Interviewer: This site on the PqqA binding protein mixes greasy side chains with acidic and basic ones, so a binder has to cover nonpolar surface without leaving charges stranded.

The target is: MNDATAIHAQSRPHLPRGVRLKRDEARGRWTLLAPERIFEVDDTAAAVLGLCDGERDLAGIVAELAARYSAPPAVIEKDVVAMLADLKAKRVLET

The starting minibinder, 64 residues long, is: SKYLKKLIRDFKSIIYEILRESPDGEVDFDEFYAVVKKRYPGLSEDFIRAIFRYILEHEFGNNQ

Here is the predicted structure of the unmutated complex.
């Protein structure tokens, strides 16, 4: 069964070619830029996307965020999985 | 040219208007084009698309 939004534990998420995360300093906002799409994302999404380097798997992303925010990994993992699934569904993240 | 610079400024302002009202925080070309064509009915779709792509490539965030 194919689940296009599923996030595997061993996935190494990354931004597709042509998709970039940028800080719009003039507006104080994060933007995710694709060839013919632009998204505003919040600070939490930007932090997760900054860890989506194609080298870290889900556990690595969760561990980094849990350490950074002194939060339980299980709580972080639930939020990260939901966010990555949403971004994958929007085709601004590949896993 | 002064006209092209004004168009870029105006198109960028329109992008921000659409983003501000977007429930999912997204603007794609179809949404952008619908607004721009009403305001600039003489501009071709290809021209509007070229400026949209230019703005997304060069006018947001820090330079890389």
């Amino acid at each position: 069964m194919n689940d296009a939004t599923a996030i595997h534990a061993q996935s190494r998420p990354h931004l597709p070619r042509g998709v970039r995360l940028k800080r719009d300093e003039a507006r104080g906002r994060w933007t995710l830029l694709a060839p013919e799409r632009i998204f505003e994302v919040d600070d939490t999404a930007a932090a997760v996307l900054g860890l989506c380097d194609g080298e870290r798997d889900l556990a690595g992303i969760v561990a980094e965020l849990a350490a950074r925010y002194s939060a339980p990994p299980a709580v972080i993992e639930k939020d990260v999985v939901a966010m990555l699934a949403d971004l994958k569904a929007k085709r601004v993240l590949e896993t | 040219s002064k006209y092209l610079k004004k168009l870029i400024r105006d198109f960028k302002s329109i992008i921000y208007e659409i983003l501000r009202e977007s429930p999912d925080g997204e603007v794609d070309f179809d949404e952008f084009y619908a607004v721009v064509k009403k305001r600039y009915p003489g501009l071709s779709e290809d021209f509007i698309r070229a400026i949209f792509r230019y703005i997304l490539e060069h006018e947001f965030g820090n330079n890389q």

What kind of evidence do we have?

Designer: Every structure and binding outcome here is computed, and none is measured. Each mutant carries replacements in the binder and is compared with the baseline, the best design so far.

Interviewer: Would E26I+F52Q count as affinity maturation?

Designer: No, predicted affinity erodes sharply. In the baseline, the binder's strand residue E26 rests on target F39, and its third-helix F52 on target E36. The mutant has no reliable placement, so neither replacement can be singled out.

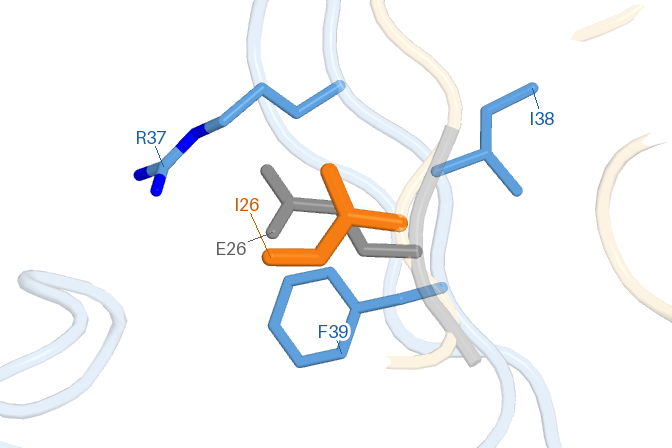
E26I beside target R37, I38 and F39, with the old side chain gray, the new one orange and target residues blue. These views use one predicted model apiece and draw its polar contacts as dashes; the text goes by what most predictions agree on, which may be fewer bonds.

Interviewer: Does Y16V+V27W+E57Y+N62H make a weaker binder?

Designer: Yes, far weaker in the prediction, with no settled pose. Binder Y16 normally hydrogen-bonds to target D24, and binder E57 pairs with target R20. Valine cannot make that hydrogen bond, nor tyrosine that salt bridge. Tryptophan may also crowd the place where binder V27 bonds to the backbone of target I38.

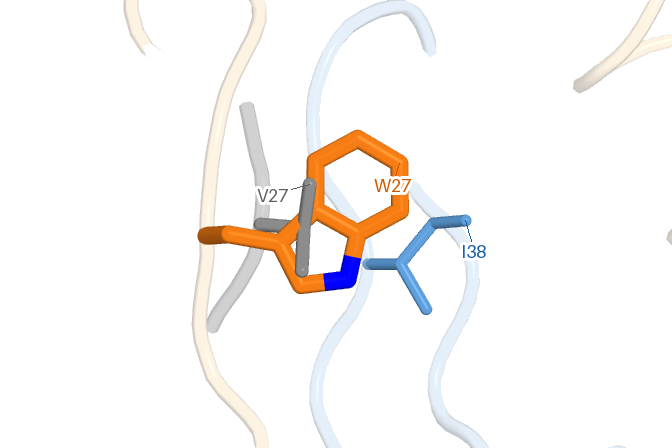
V27W beside target I38.

Interviewer: Tell me whether L19Y+F60L affects binding.

Designer: It seems to: modelled binding weakens greatly. The binder's first-helix L19 lies against target E40, and its loop residue F60 covers target L33 and I38. Enlarging one while shrinking the other may spoil the fit, though no dependable complex emerges to show how.

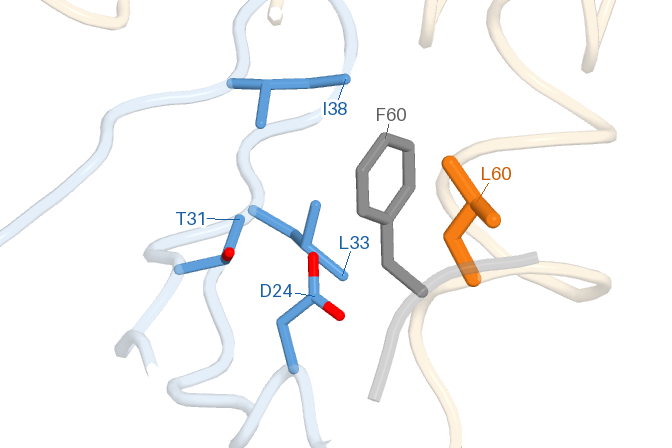
F60L with target D24, T31, L33 and I38.

Interviewer: Would I15L+Y16H+L19A+F60V bind better or worse than the baseline?

Designer: Much worse, by prediction, and its position is unresolved. Binder I15 only grazes target I38, but the other three replacements all shrink contacting side chains, plausibly uncovering target R27, E40, L33 and I38.

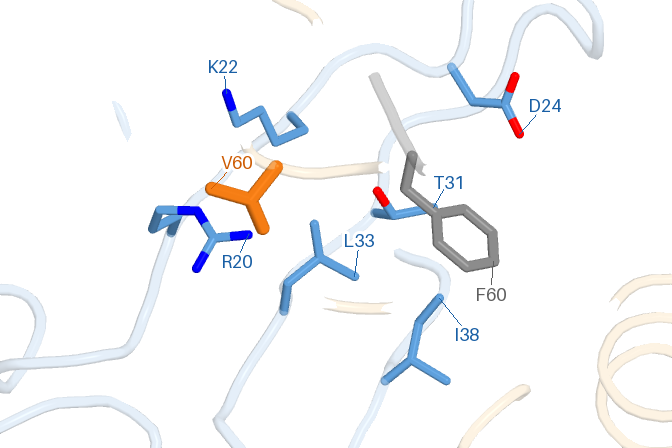
F60V, laid onto the baseline pose, with target R20, K22, D24, T31, L33 and I38.

Interviewer: Is binding preserved, improved or reduced after F29R?

Designer: Greatly reduced, the prediction says. F29, in the binder's second helix, leans on target E36 and shares a backbone hydrogen bond with it. Arginine looks attractive beside a glutamate, yet no convincing pose remains. I infer that the ring supplies packing that a flexible, charged chain cannot.

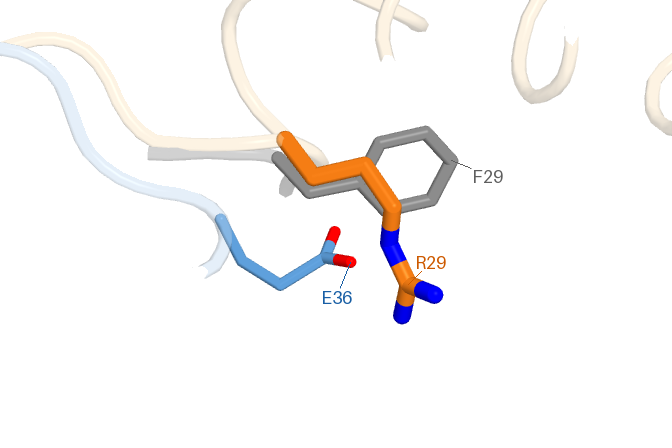
F29R beside target E36.

Interviewer: Would K5R+Y16F+I51V+H58Y mature affinity?

Designer: No, computed affinity stays about flat. Binder F16 still lies on target R27, but without the hydroxyl it loses the hydrogen bond to target D24, suggesting that bond is dispensable. The other three positions make no lasting target contact, and target I38 trades binder V27 for L19. The baseline stays.

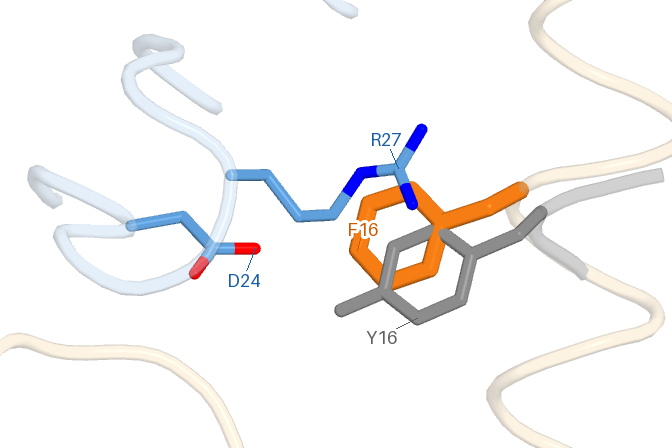
Y16F with target D24 and R27.

Interviewer: Does L19G+E26G+D28G+F29Y weaken the binder?

Designer: Yes, predicted binding is far weaker, with no trustworthy pose. The glycines remove side chains that meet target E40 and F39 or skim E36 and R37. They may also loosen the binder's helix and strand, while tyrosine adds a hydroxyl to the ring beside target E36.

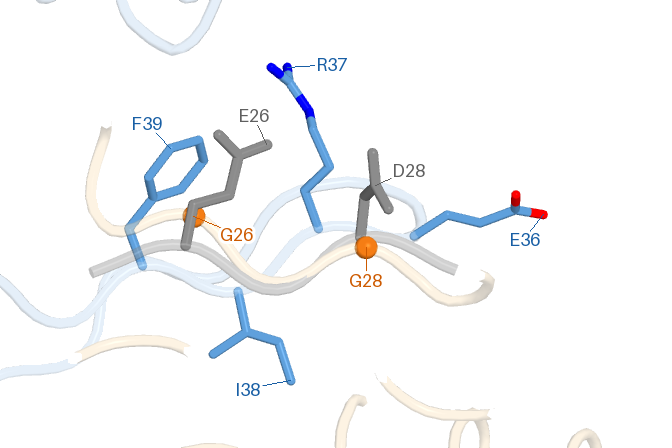
E26G+D28G with target E36, R37, I38 and F39.

Interviewer: Does Y16E+E26T affect binding?

Designer: It appears to: modelled binding weakens. Binder E16 gives up the hydrogen bond to target D24 and gains a salt bridge to target R27, while binder T26 keeps contact with target F39. The new charge pair may not repay the loss of an aromatic ring, although threonine could share the blame.

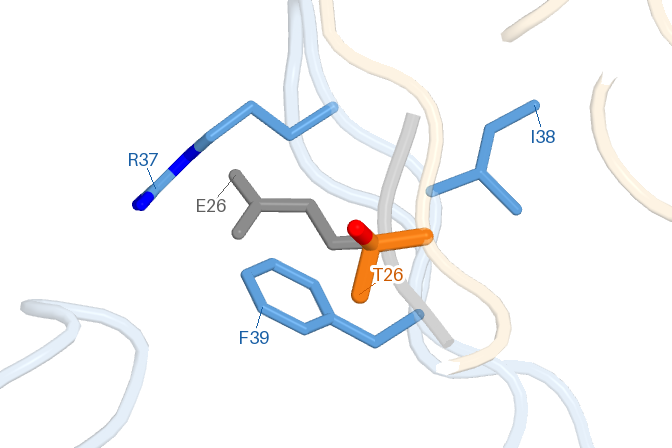
E26T with target R37, I38 and F39.

Interviewer: Would F29Y+F52H+L56F+F60Y bind better or worse?

Designer: It is expected to bind far worse, and cannot be placed reliably. Binder F29, F52 and L56 surround target E36, with binder L56 and F60 also meeting target I38. Added bulk or polarity could disturb this hydrophobic cluster, however conservative each replacement looks.

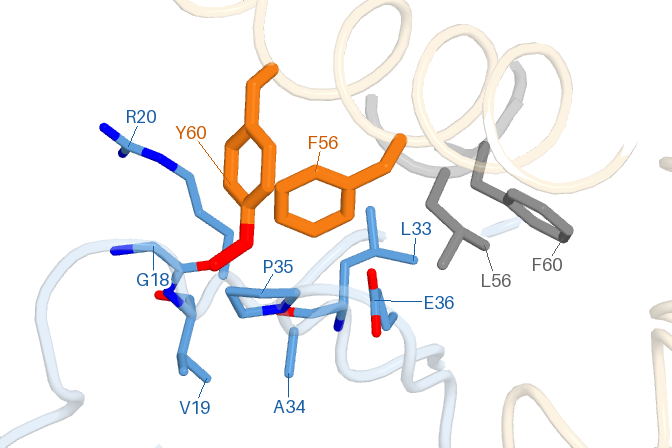
L56F+F60Y with target R20, L33, A34, P35 and E36 among the residues drawn.

Interviewer: Is binding preserved, improved or reduced with L19K+R53L?

Designer: Sharply reduced in the model, leaving the pose uncertain. Binder R53, on the third helix, forms a salt bridge with target E36 that leucine cannot make. Lysine at binder position 19 might seem to suit target E40, but it either fails to compensate or adds to the damage.

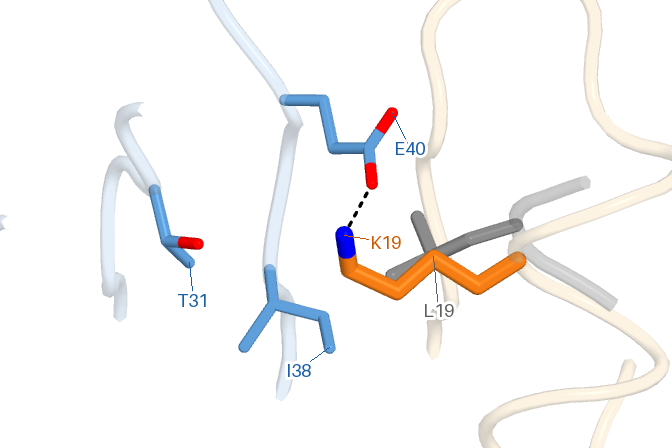
L19K with target T31, I38 and E40.

Interviewer: Is G25K+E26D+R53D+F60I an affinity-maturing change?

Designer: No, predicted affinity falls steeply, and no clear complex forms. R53D puts an acid where the binder pairs with target E36, probably turning attraction into repulsion. The side chains against target F39, L33 and I38 change too, as does the glycine bonded to target E40, so the causes are entangled.

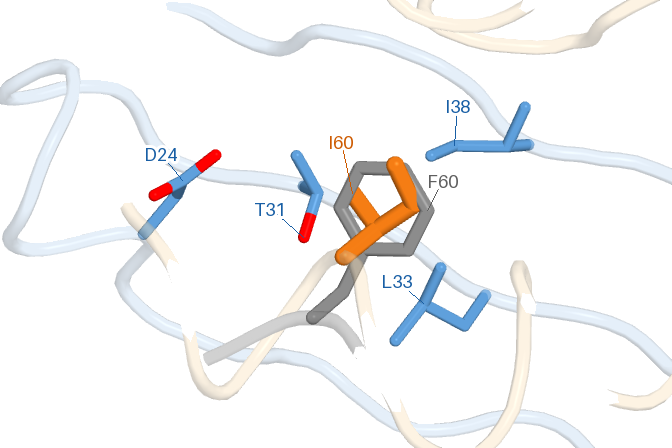
F60I, laid onto the baseline pose, with target D24, T31, L33 and I38.

Interviewer: Does E26I+R49A+R53E+F60S make binding weaker?

Designer: Yes, much weaker as computed, without a credible pose. Both binder arginines that pair with target E36 disappear, one becoming an acid, and serine offers little to target L33 and I38. Either loss could matter, as could the altered contact with target F39.

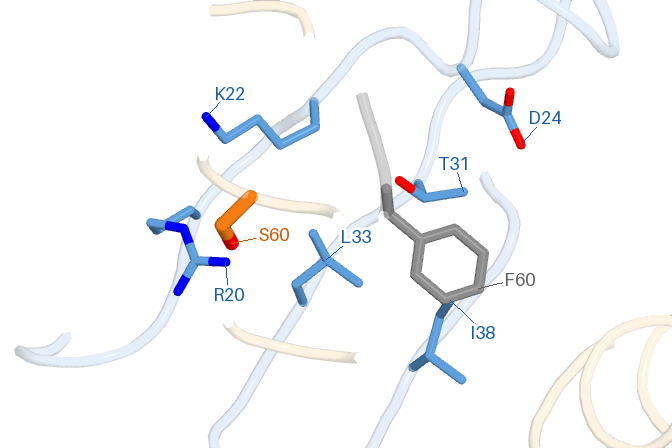
F60S, laid onto the baseline pose, with target R20, K22, D24, T31, L33 and I38.

Interviewer: Tell me whether Y16W+L19K+D28W+F52H changes binding.

Designer: It seems to: predicted binding drops a long way, and docking is uncertain. Two bulky tryptophans arrive, while the hydrophobic side chains against target E40 and E36 turn polar. Crowding and poorer packing are both plausible.

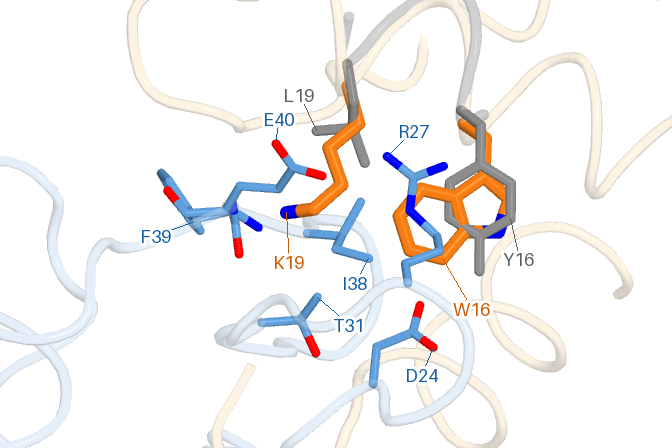
Y16W+L19K, laid onto the baseline pose, with target D24, R27, T31, I38, F39 and E40.

Interviewer: Would N63L bind better or worse than the baseline?

Designer: Better, according to the prediction. In the binder's tail, N63 merely brushes target K22, whereas L63 settles against target E25, and binder G61 gains a backbone hydrogen bond to that glutamate. Leucine may help anchor the tail, outweighing some lost packing on target R37 and I38. This becomes the baseline.

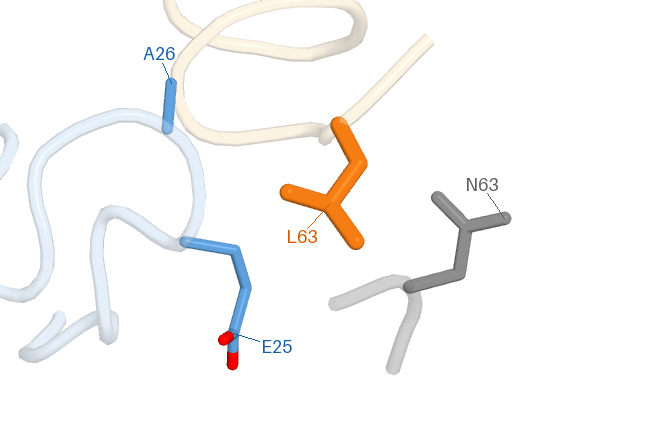
N63L with target E25 and A26, the old binder laid onto the new pose.

Interviewer: Is binding preserved, improved or reduced following Y16F+V27A+F60L+N62G?

Designer: Roughly preserved in the model. Hydrogen bonds to target D24, K22 and E25 go, and binder L60 keeps target L33 but loses T31 and I38. Meanwhile binder L19 reaches target I38, binder L56 regains target R37, and binder L63 shifts to target R20, perhaps compensating. These replacements are not carried forward.

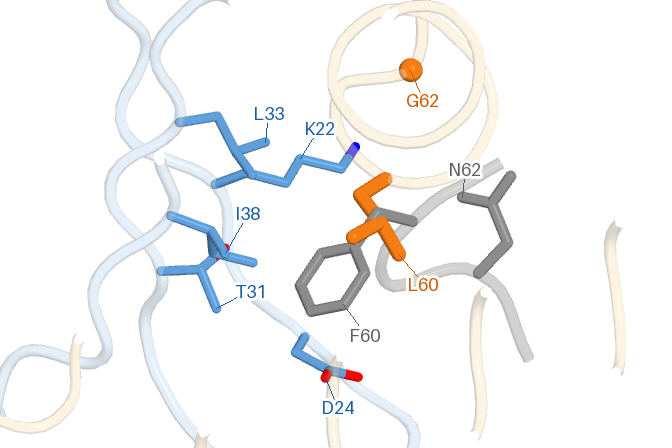
F60L+N62G with target K22, D24, T31, L33 and I38.

Interviewer: Would G25K+V27A be considered affinity-maturing?

Designer: Yes, predicted affinity rises. Both positions keep their backbone hydrogen bonds, to target E40 and I38 respectively, and binder K25 now also rests against target E40. The smaller alanine may make room for binder L19, which gains target I38, though the tail's backbone bond to target E25 is lost. The pair shares the credit and joins N63L in the baseline.

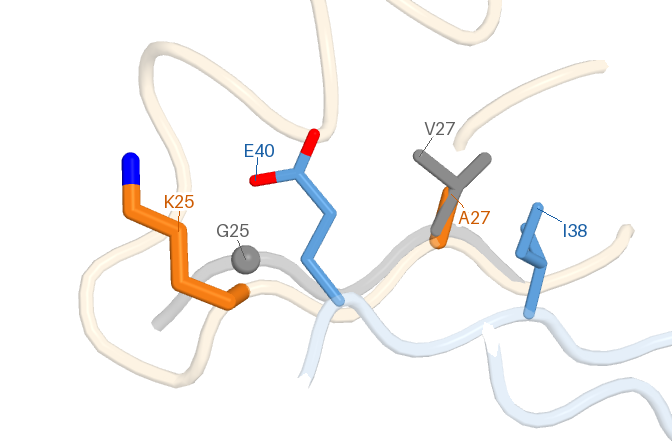
G25K+V27A with target I38 and E40.

Interviewer: Does Y16F+R20D+D24E+E45R make a weaker binder?

Designer: No, a stronger one is predicted. Binder R20 sits near the like-charged target R27, whereas aspartate there forms a salt bridge with target R29, despite lying near target E40. The longer binder E24 reaches target K90, and binder K12 now pairs with target D24. Binder F16 loses its hydrogen bond but spreads over target D24, R27, R29 and T31, while binder R45 makes no regular contact. Better charge matching is a likely contributor, though no replacement is isolated. All four enter the baseline.

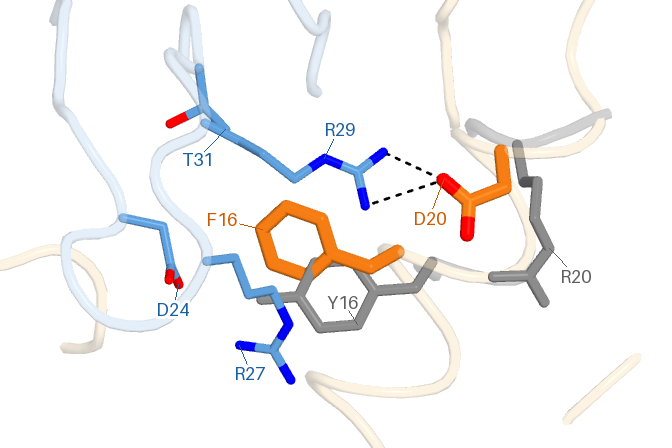
Y16F+R20D with target D24, R27, R29 and T31.

Interviewer: Tell me whether D10A affects binding.

Designer: It doesn't appear to in the prediction. Neither aspartate nor alanine at this first-helix position consistently touches the target, and the baseline stays as it is.

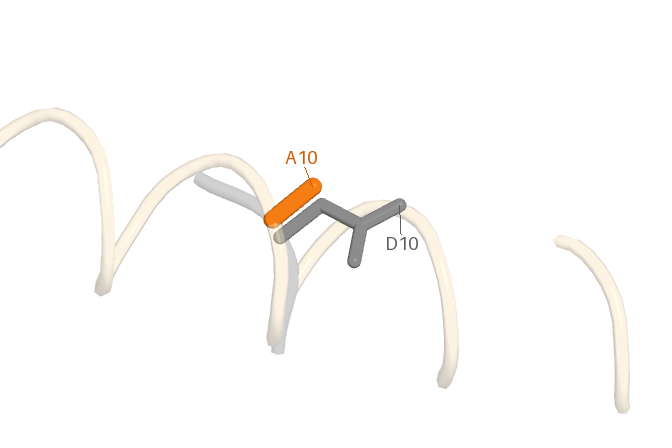
D10A, with no target residue close enough to draw.

Interviewer: Would F60L+N62G bind better or worse?

Designer: Neither; modelled binding is about the same. Binder F60 touches target K22, D24, T31, L33 and I38, while leucine retains only L33. Glycine loses the hydrogen bond to target K22, and binder K12 loses its salt bridge. The contacts don't explain why this costs so little. The baseline is unchanged.

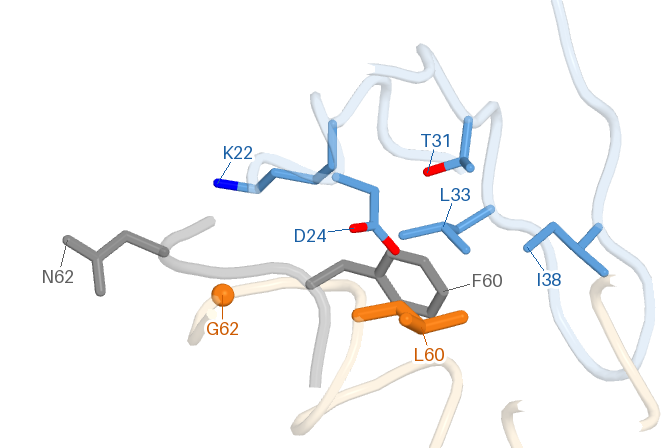
F60L+N62G near target K22, D24, T31, L33 and I38.

Interviewer: Which design comes out best overall?

Designer: The one carrying Y16F+R20D+D24E+G25K+V27A+E45R+N63L. It is predicted to bind far better than the start, with a confidently modelled interface.

Its sequence is: SKYLKKLIRDFKSIIFEILDESPEKEADFDEFYAVVKKRYPGLSRDFIRAIFRYILEHEFGNLQ

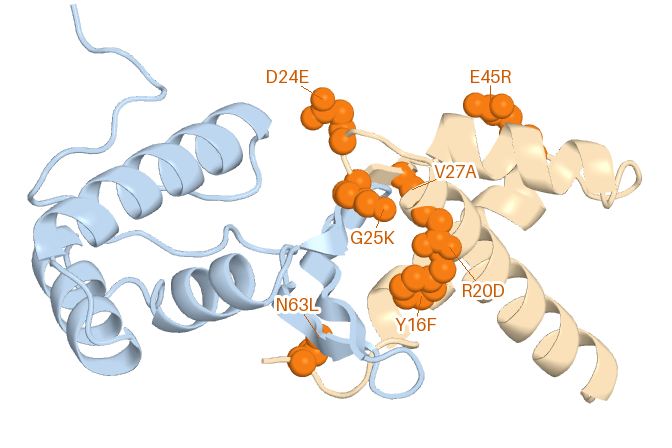
The final complex, with the target pale blue, the binder pale orange and side chains that differ from the start as orange spheres.

Interviewer: So what does this target want from a binder?

Designer: The predictions favor backbone hydrogen bonds from binder positions 25, 27 and 29 to target E40, I38 and E36, with lysine at 25 and a small side chain at 27 working together. Around target E36, they favor the binder's positive R49 and R53 alongside hydrophobic F29, F52 and L56. Binder L19 and F60 supply nonpolar cover near target I38 and L33, though leucine can serve at 60 in the improved designs.

At the rim, they favor a binder with phenylalanine at 16, leucine at 63, and acids at 20 and 24 facing target R29 and K90. They argue against arginine at binder position 29 and, from combined replacements only, against removing the arginines that meet target E36, replacing binder L19 or F52, or putting glycine or tryptophan into the binder's strand. A possible charge pair seems a poor trade for hydrophobic packing that already fits.